Student: What is the target, and where does the binder sit on it?

Tutor: It is a bacterial DUF2384 domain-containing protein. An 81-residue minibinder sits on a mostly helical site that combines exposed tyrosines, small nonpolar side chains and several glutamates.

Student: Here is the target sequence: MSVAEIAEVLGGNKTFKHAVRNSDDLATSIRAGLPATIISVLAERLTLHRLDVAKHLGIPPRTLTRRLSRHARLTVDESDRAARMARIIALATEVLGANEKAASWLRTPNRALGGRQPIDEIATDPGYRSVEEVLYAIAYGMYS

And here is the starting binder: EEITEEDLERYKELMKELYELRKILRADPNNEEAKRLQRKAMREAYLLKKKAEKSPEFKEFFEKYPARGKFFWKQFEKAEQ

A model of the two together, with the target as the first chain:
Amino acid sequence: MSVAEIAEVLGGNKTFKHAVRNSDDLATSIRAGLPATIISVLAERLTLHRLDVAKHLGIPPRTLTRRLSRHARLTVDESDRAARMARIIALATEVLGANEKAASWLRTPNRALGGRQPIDEIATDPGYRSVEEVLYAIAYGMYS
Amino acid sequence: EEITEEDLERYKELMKELYELRKILRADPNNEEAKRLQRKAMREAYLLKKKAEKSPEFKEFFEKYPARGKFFWKQFEKAEQ
């Protein structure tokens, strides 16, 4: 999974002025704050409402509305969570073979995650690592 | 040449080995022996995948063990250039 694939999930050249070639470029963009418009990009990828995506990133609804109307940027913490979400979307798409399959998988309660939805689990670093491990296990054929 | 049941079982074993090697390399990214084992296992798995692709009756097996995405095979594409 390349950093370029993560950047593409986040909107590619619509989001990033300069090519995101490596982890340092991505980290720089996260520290600067990603544009709030990536919420709409992620919502489309996940087939979720923008408010649901914002909830998963810890962004209150009124804050999202205000930031979109003002063309504002997300905080560093919100941007980091968005990049984490984008990485899992990219990995799930690669492992499952299609964006629609990845989006569906992320929204579906998963027994390997104690019956929780993968999209909810990625809100924390330990949960993110668990989701990533389930995807790699699927990729290697460890789950049927 | 036709794929055999032994080939399919070997492919499963290689996938288990690759899964474990991924965990080792995540914990120790500079482990050169694990890198060598990974490259060897990926090469052997690639050859078995190509053999299986020529045998349509094994399509169900190939779909069950999803290396059909670009996930595992990008390294072989780069190496062939």
């Amino acid at each position: 999974m390349s950093v370029a694939e993560i950047a593409e999930v986040l909107g590619g050249n619509k989001t990033f002025k300069h090519a995101v070639r490596n982890s340092d470029d991505l980290a720089t963009s996260i520290r600067a704050g990603l544009p709030a418009t990536i919420i709409s990009v992620l919502a489309e990828r996940l087939t979720l409402h923008r408010l649901d995506v914002a909830k998963h990133l810890g962004i209150p609804p009124r804050t999202l509305t205000r930031r979109l109307s003002r063309h504002a940027r997300l905080t560093v913490d919100e941007s980091d969570r968005a990049a984490r979400m984008a990485r899992i979307i990219a990995l799930a798409t690669e492992v499952l073979g299609a964006n629609e399959k990845a989006a569906s998988w992320l929204r579906t309660p998963n027994r390997a995650l104690g019956g929780r939805q993968p999209i909810d689990e990625i809100a924390t670093d330990p949960g993110y690592r668990s989701v990533e491990e389930v995807l790699y296990a699927i990729a290697y054929g460890m789950y049927s | 040449e036709e794929i055999t049941e032994e080939d399919l079982e070997r492919y499963k074993e290689l996938m288990k080995e690759l899964y474990e090697l991924r965990k080792i390399l995540r914990a120790d990214p500079n482990n050169e022996e694990a890198k060598r084992l990974q490259r060897k296992a990926m090469r052997e798995a690639y050859l078995l995948k190509k053999k299986a692709e020529k045998s349509p009756e094994f399509k169900e097996f190939f779909e069950k063990y999803p290396a059909r995405g670009k996930f595992f095979w990008k390294q072989f594409e780069k190496a062939e250039q």

How should I read the results?

Tutor: Every structure and binding outcome is a computer prediction, with nothing measured. Each step edits the parent sequence, meaning the best binder so far.

Student: Binder Tyr19, in helix 1, hydrogen-bonds to target Glu133 and also lies against Tyr136, Ala137, Tyr140 and Met142. Is binding impaired by Tyr19Phe?

Tutor: Yes, predicted binding is impaired, so the parent sequence stays. The variant cannot be placed reliably on the target. Phenylalanine lacks only the hydroxyl, which suggests that this group matters.

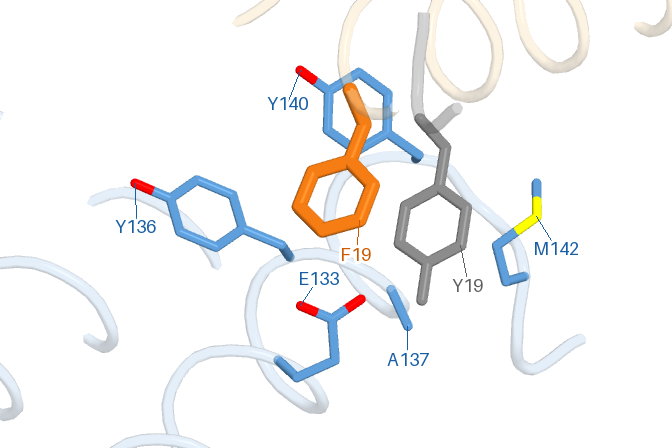
Tyr19Phe laid onto the earlier pose, with the old side chain gray, the new one orange, and target Glu133, Tyr136, Ala137, Tyr140 and Met142 blue. The close-ups each come from a single predicted structure, whose polar contacts are dashed; the description keeps to bonds found in a majority of the models.

Student: Binder Arg22, in helix 1, forms a salt bridge with target Glu133 and touches Tyr136. Describe the binding consequence of Arg22Glu.

Tutor: Improvement, as predicted, and the edit is kept. Glu22 touches target Tyr136 and Tyr140 and hydrogen-bonds to the latter. Binder Arg26 now rests on target Tyr136 and is no longer close to target Arg129, so less crowding of positive charges may contribute.

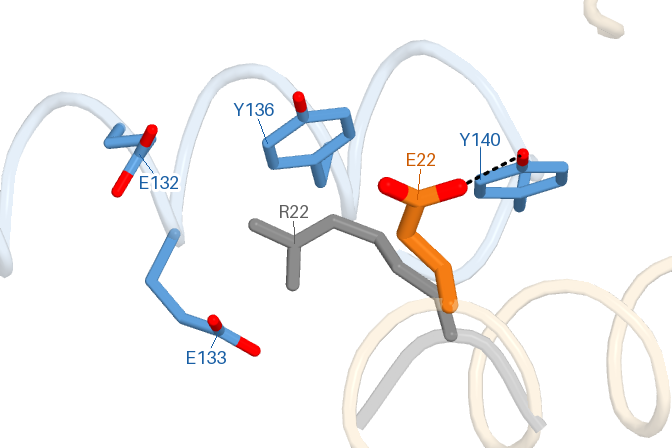
Arg22Glu with target Glu132, Glu133, Tyr136 and Tyr140.

Student: Binder Pro66, in helix 4, touches target Ala139. Would Pro66Leu hurt how this binder sticks?

Tutor: No, the prediction shows no real effect, and the edit is not kept. Leucine finds no lasting contact, so the proline's contact seems dispensable.

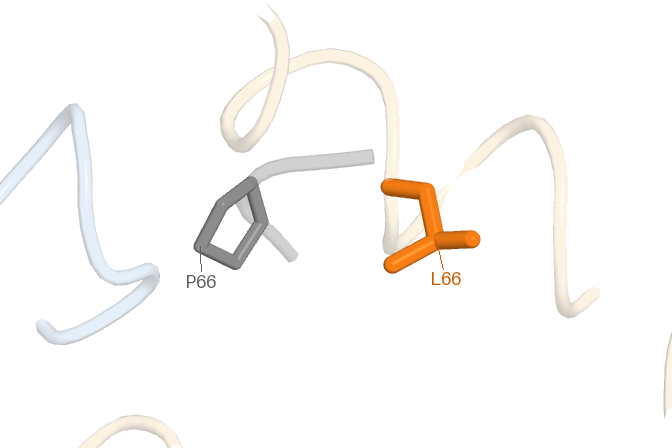
Pro66Leu, with the old binder laid onto the new pose and no target residue close enough to draw.

Student: Binder Met42, in helix 2, has no steady target contact, while Tyr65, in a loop, touches target Gly141. Is binding impaired by Met42Phe with Tyr65Asn?

Tutor: Not at all; predicted binding is greatly enhanced, and both edits join the parent sequence. Phe42 reaches target Tyr140, Asn65 has no stable partner, and binder Lys74 gains packing against target Glu94. Extra aromatic packing may help, but neither edit is tried alone, so neither can take the credit.

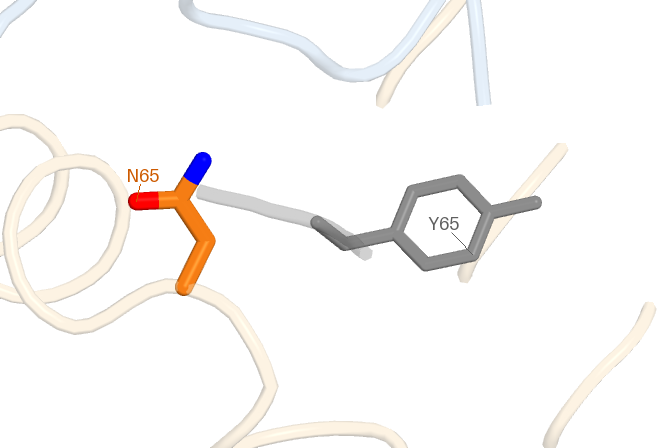
Tyr65Asn, with the old binder laid onto the new pose and no target residue close enough to draw.

Student: Binder Phe71, in helix 4, nestles among target Glu94, Val95, Tyr136, Ala139 and Tyr140. What is a verdict on the effect of Phe71Tyr?

Tutor: Decline, in predicted binding, so phenylalanine stays. Tyr71 loses target Tyr136, binder Phe42 loses target Tyr140, and binder Arg26 switches its salt bridge from target Glu132 to Glu133. The hydroxyl probably fits poorly in this largely nonpolar patch.

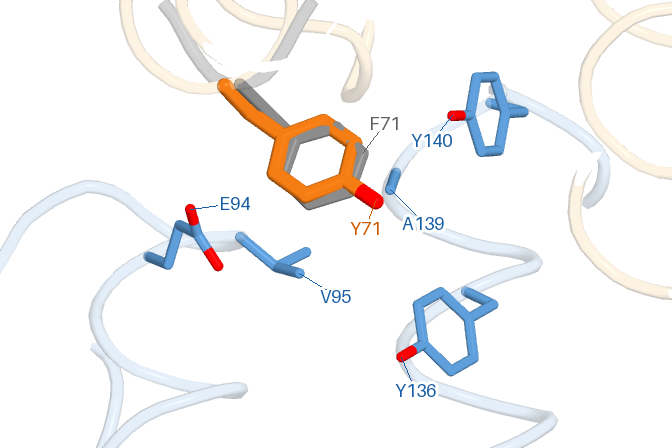
Phe71Tyr with target Glu94, Val95, Tyr136, Ala139 and Tyr140.

Student: Binder Phe76 shares helix 4 with Phe71 but has no steady target contact. Would Phe71Tyr together with Phe76Met hurt binding?

Tutor: Yes, the pair is predicted to hurt, and is dropped. Tyr71 again loses target Tyr136, while Met76 stays off the target and apparently cannot compensate.

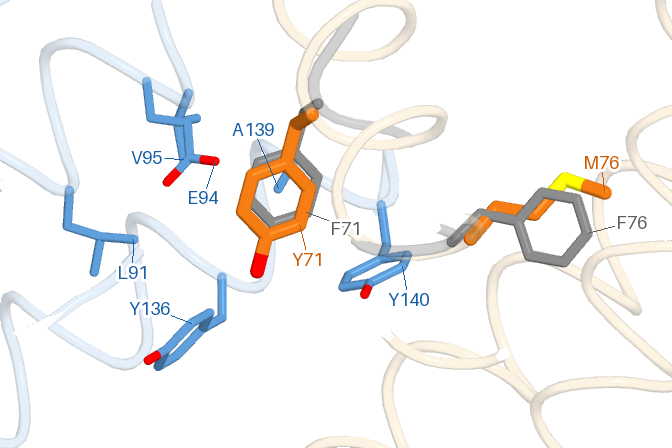
Phe71Tyr and Phe76Met with target Leu91, Glu94, Val95, Tyr136, Ala139 and Tyr140.

Student: Binder Lys16, in helix 1, touches target Met142. Binder Arg68, in helix 4, hydrogen-bonds to the backbone of target Ile138 and rests on Ala139. Is binding impaired by Lys16Arg with Arg68Gln?

Tutor: Yes, it is predicted to be impaired, and neither is kept. Arg16 still touches target Met142, while Gln68 trades the arginine's contacts for a hydrogen bond to the backbone of target Ala139. That trade may be costly, though this step cannot separate the edits.

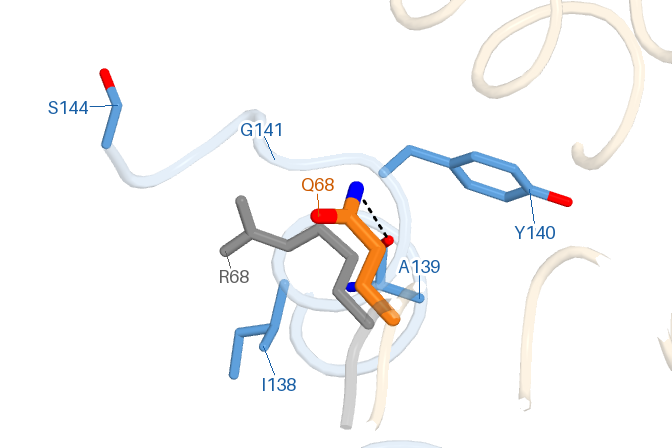
Arg68Gln with target Ile138, Ala139, Tyr140, Gly141 and Ser144.

Student: Then take Arg68Gln alone, starting from those same contacts with target Ile138 and Ala139. In a word?

Tutor: Decline, and a large one in the prediction, so arginine stays. Gln68 touches target Ala139 without a backbone hydrogen bond, and binder Lys16 loses target Met142. Arginine's reach and charge probably suit the backbone carbonyls at the end of this target helix.

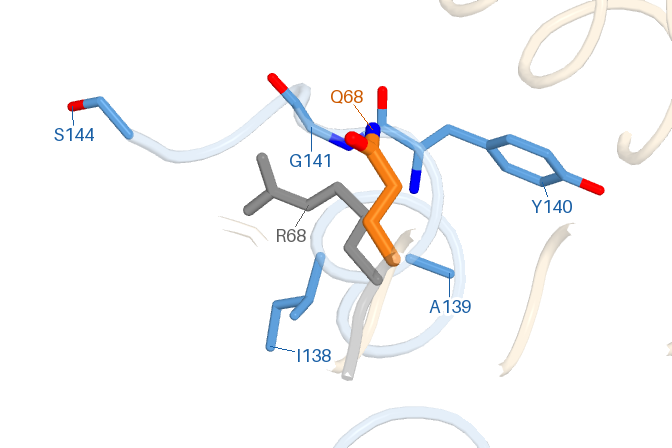
Arg68Gln alone, with target Ile138, Ala139, Tyr140, Gly141 and Ser144.

Student: Binder Glu32, in helix 2, makes no lasting contact with the target. Would Glu32Lys hurt?

Tutor: Yes, it is expected to weaken binding, and is set aside. Lys32 has no steady contact either. Binder Arg26 and Arg68 lose packing against target Glu132 and Ala139, respectively, but the contacts do not explain why this charge reversal matters.

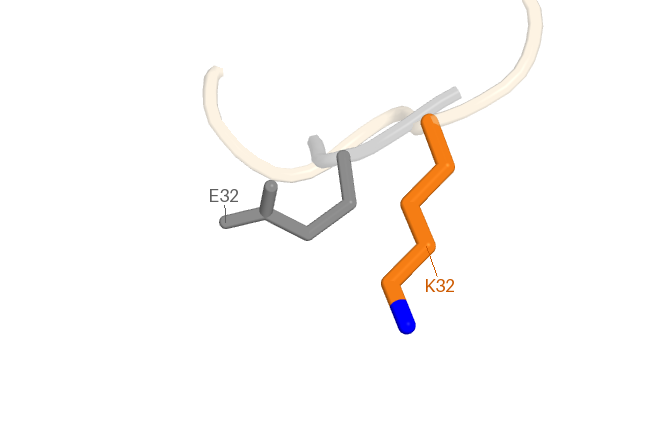
Glu32Lys, with no target residue close enough to draw.

Student: Back to binder Lys16, which lies against target Met142. Is binding impaired by Lys16Arg alone?

Tutor: No, predicted binding is preserved, though the parent sequence keeps lysine. Arg16 also touches target Met142, so either long, positive side chain seems to serve. This points to Arg68Gln as the liability in the earlier pair.

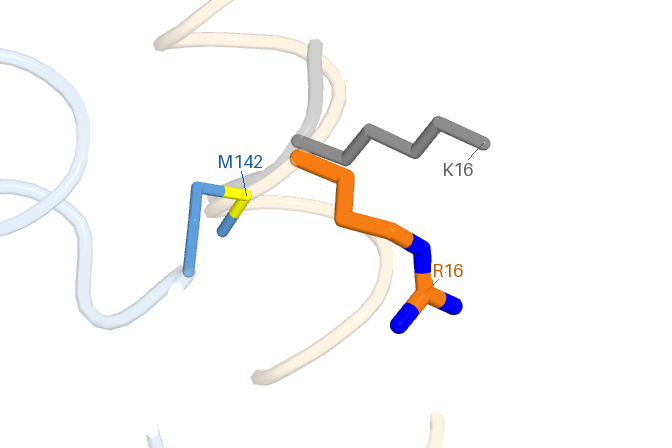
Lys16Arg with target Met142.

Student: Binder Met15, in helix 1, leans on target Tyr140. How would you sum up Met15Gly?

Tutor: A steep decline in predicted binding, so methionine stays. Gly15 only grazes target Tyr140 and Met142, and binder Ala67 and Arg68 lose packing against target Leu96 and Ala139. Removing the side chain probably leaves a gap, and glycine may also loosen the helix.

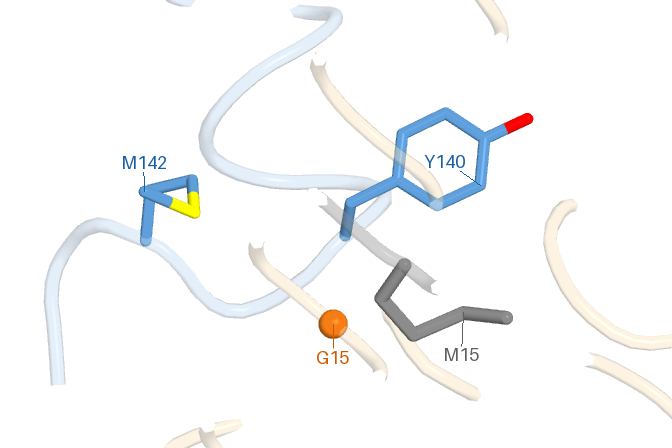
Met15Gly with target Tyr140 and Met142.

Student: Binder Lys74, in helix 4, forms salt bridges with target Glu5 and Glu94. Would Lys74Arg hurt, combined with Met15Val at the contact with target Tyr140?

Tutor: Yes, the pair is predicted to hurt badly, and is discarded. Arg74 loses both bridges and only brushes target Glu94. Val15 still touches target Tyr140, but binder Phe42 no longer does. The lost charge pairs, valine's short branched shape, or both could be responsible.

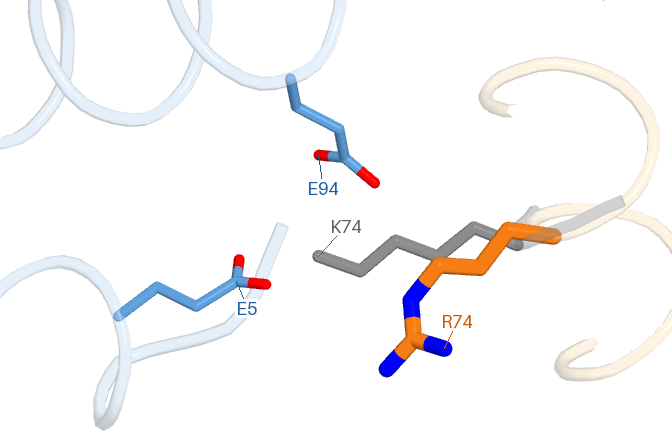
Lys74Arg with target Glu5 and Glu94.

Student: Binder Tyr19 now sits against target Tyr136, Ala137, Tyr140 and Met142, and binder Ala67, in helix 4, touches target Leu96. Is binding impaired by Tyr19Trp with Ala67Met?

Tutor: Yes, severely in the prediction, so neither is kept. Trp19 retains the same neighbours, Met67 meets target Ala139 and Tyr140 instead of Leu96, and binder Arg68 loses its packing against target Ala139. Added bulk at either position may disturb the fit.

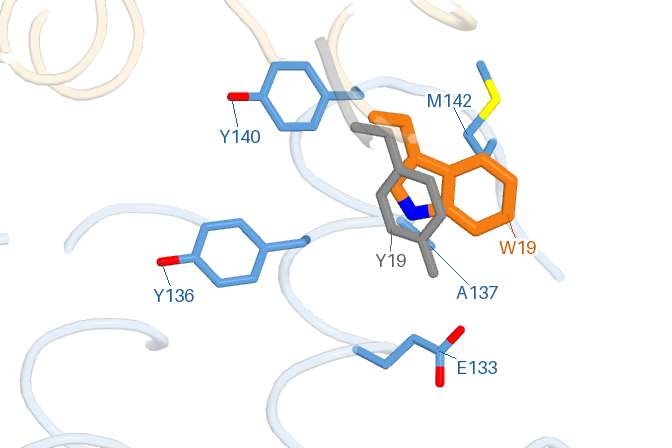
Tyr19Trp with target Glu133, Tyr136, Ala137, Tyr140 and Met142.

Student: With binder Tyr19 in that same patch and Arg68 bonded to the backbone of target Ile138, what is your word for Tyr19His plus Arg68Lys?

Tutor: Decline, predicted to be large, and the parent sequence stands. No dependable pose emerges, so new contacts cannot be read. Histidine's smaller ring or lysine's more limited hydrogen bonding could matter, but that is conjecture.

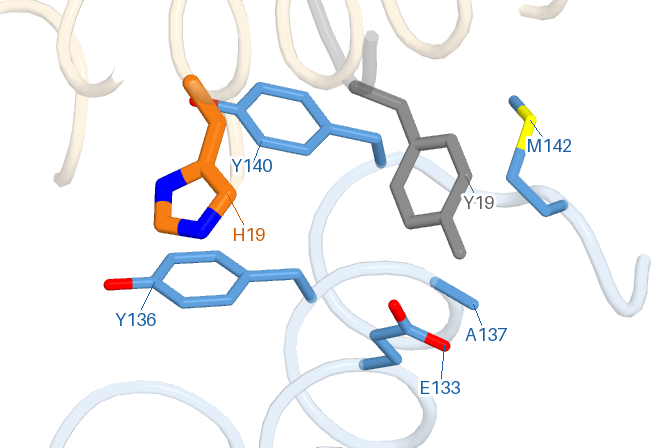
Tyr19His laid onto the earlier pose, with target Glu133, Tyr136, Ala137, Tyr140 and Met142.

Student: Binder Arg26, in helix 1, pairs with target Glu132 and touches Tyr136, while binder Met15 meets target Tyr140. Would Met15Gln with Arg26Gln hurt?

Tutor: Yes, predicted binding suffers, and both are dropped. Gln15 still touches target Tyr140, and Gln26 hydrogen-bonds to target Arg87 and Tyr136. Those bonds may not repay the lost salt bridge, or position 15 may prefer a less polar side chain.

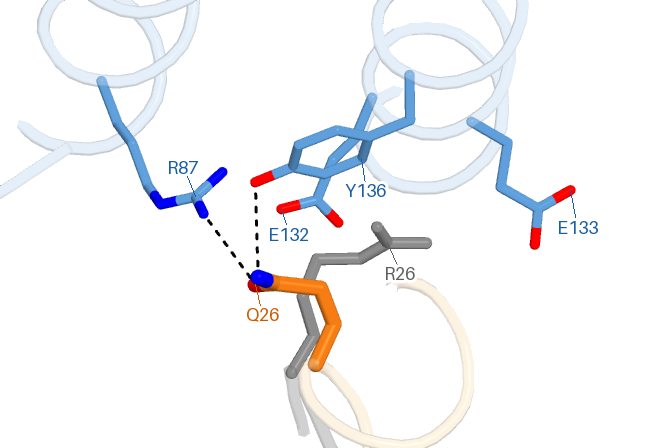
Arg26Gln with target Arg87, Glu132, Glu133 and Tyr136.

Student: Binder Glu22 touches and hydrogen-bonds to target Tyr136 and Tyr140. Is binding impaired by Glu22Tyr?

Tutor: Not at all; it is predicted to be enhanced, and the edit is kept. Tyr22 hydrogen-bonds to target Glu132 and lies against Glu132, Glu133 and Tyr136. Binder Arg26 gains a salt bridge to target Glu133 and a bond to the backbone of Arg129, although binder Phe42 loses target Tyr140. A neutral ring with a hydroxyl plausibly suits this spot because it adds neither negative charge near the target's glutamates nor positive charge beside binder Arg26.

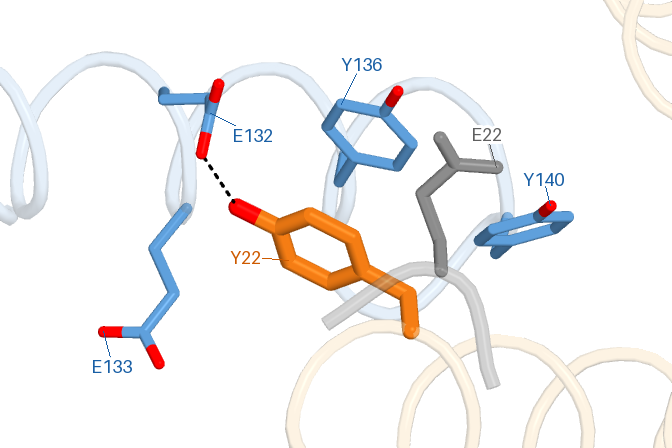
Glu22Tyr with target Glu132, Glu133, Tyr136 and Tyr140.

Student: Binder Arg68 now touches target Ala139 and bonds to its backbone, while binder Lys35, in helix 2, has no steady target contact. A verdict on Lys35Gln with Arg68Gln?

Tutor: Decline, a large one as computed, so neither is kept. Gln68 bonds to the backbone of target Tyr140 instead, and binder Tyr22 loses target Glu132 and Glu133. Arg68Gln is the likelier cause, given its earlier result alone, but Lys35Gln may contribute.

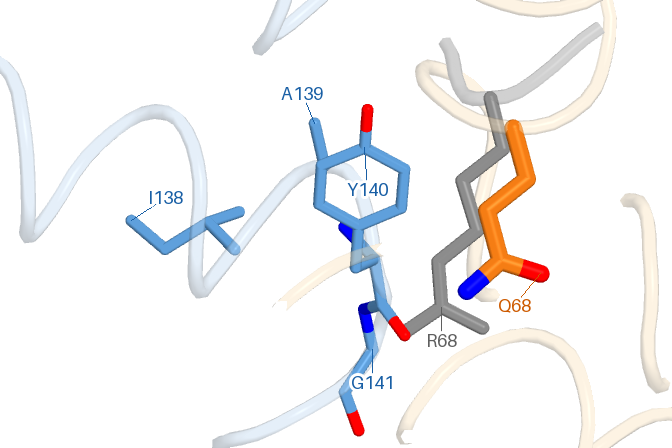
Arg68Gln with target Ile138, Ala139, Tyr140 and Gly141.

Student: Which design comes out best overall?

Tutor: The one carrying Arg22Tyr, Met42Phe and Tyr65Asn relative to the start. Its predicted binding is far better, and its interface is modelled with confidence. Its sequence is: EEITEEDLERYKELMKELYELYKILRADPNNEEAKRLQRKAFREAYLLKKKAEKSPEFKEFFEKNPARGKFFWKQFEKAEQ

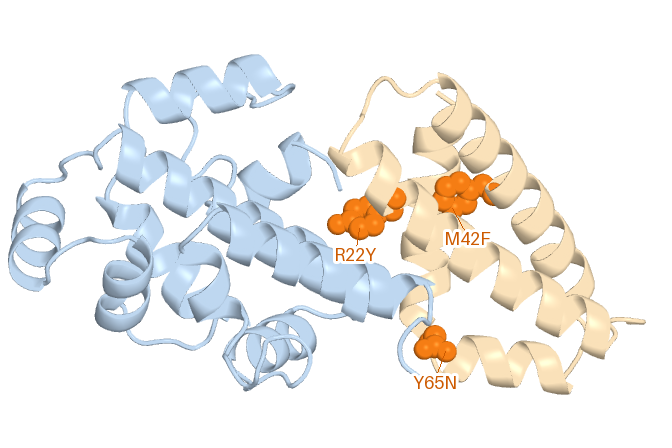
The final complex, with the target pale blue, the binder pale orange and side chains that differ from the start as orange spheres.

Student: So what does this target want from a binder?

Tutor: The predictions favor two binder helices packed around target Tyr136 and Tyr140. On helix 1, they favor a long nonpolar Met15 against target Tyr140, and tyrosines at 19 and 22. Binder Arg26 supplies a positive partner for a target glutamate, and position 16 accepts lysine or arginine against target Met142.

On helix 4, they favor Phe71 in the patch around target Val95, and Arg68 reaching the target backbone near Ala139. Small Ala67 and the Lys74 salt bridge to target Glu5 also look worth keeping, as does the binder's Phe42 and Asn65 combination, though that evidence comes only from paired edits.

On the binder, the predictions argue against glycine at 15, removing the hydroxyl at 19, adding one at 71, glutamine at 68 and, for unclear reasons, lysine at 32.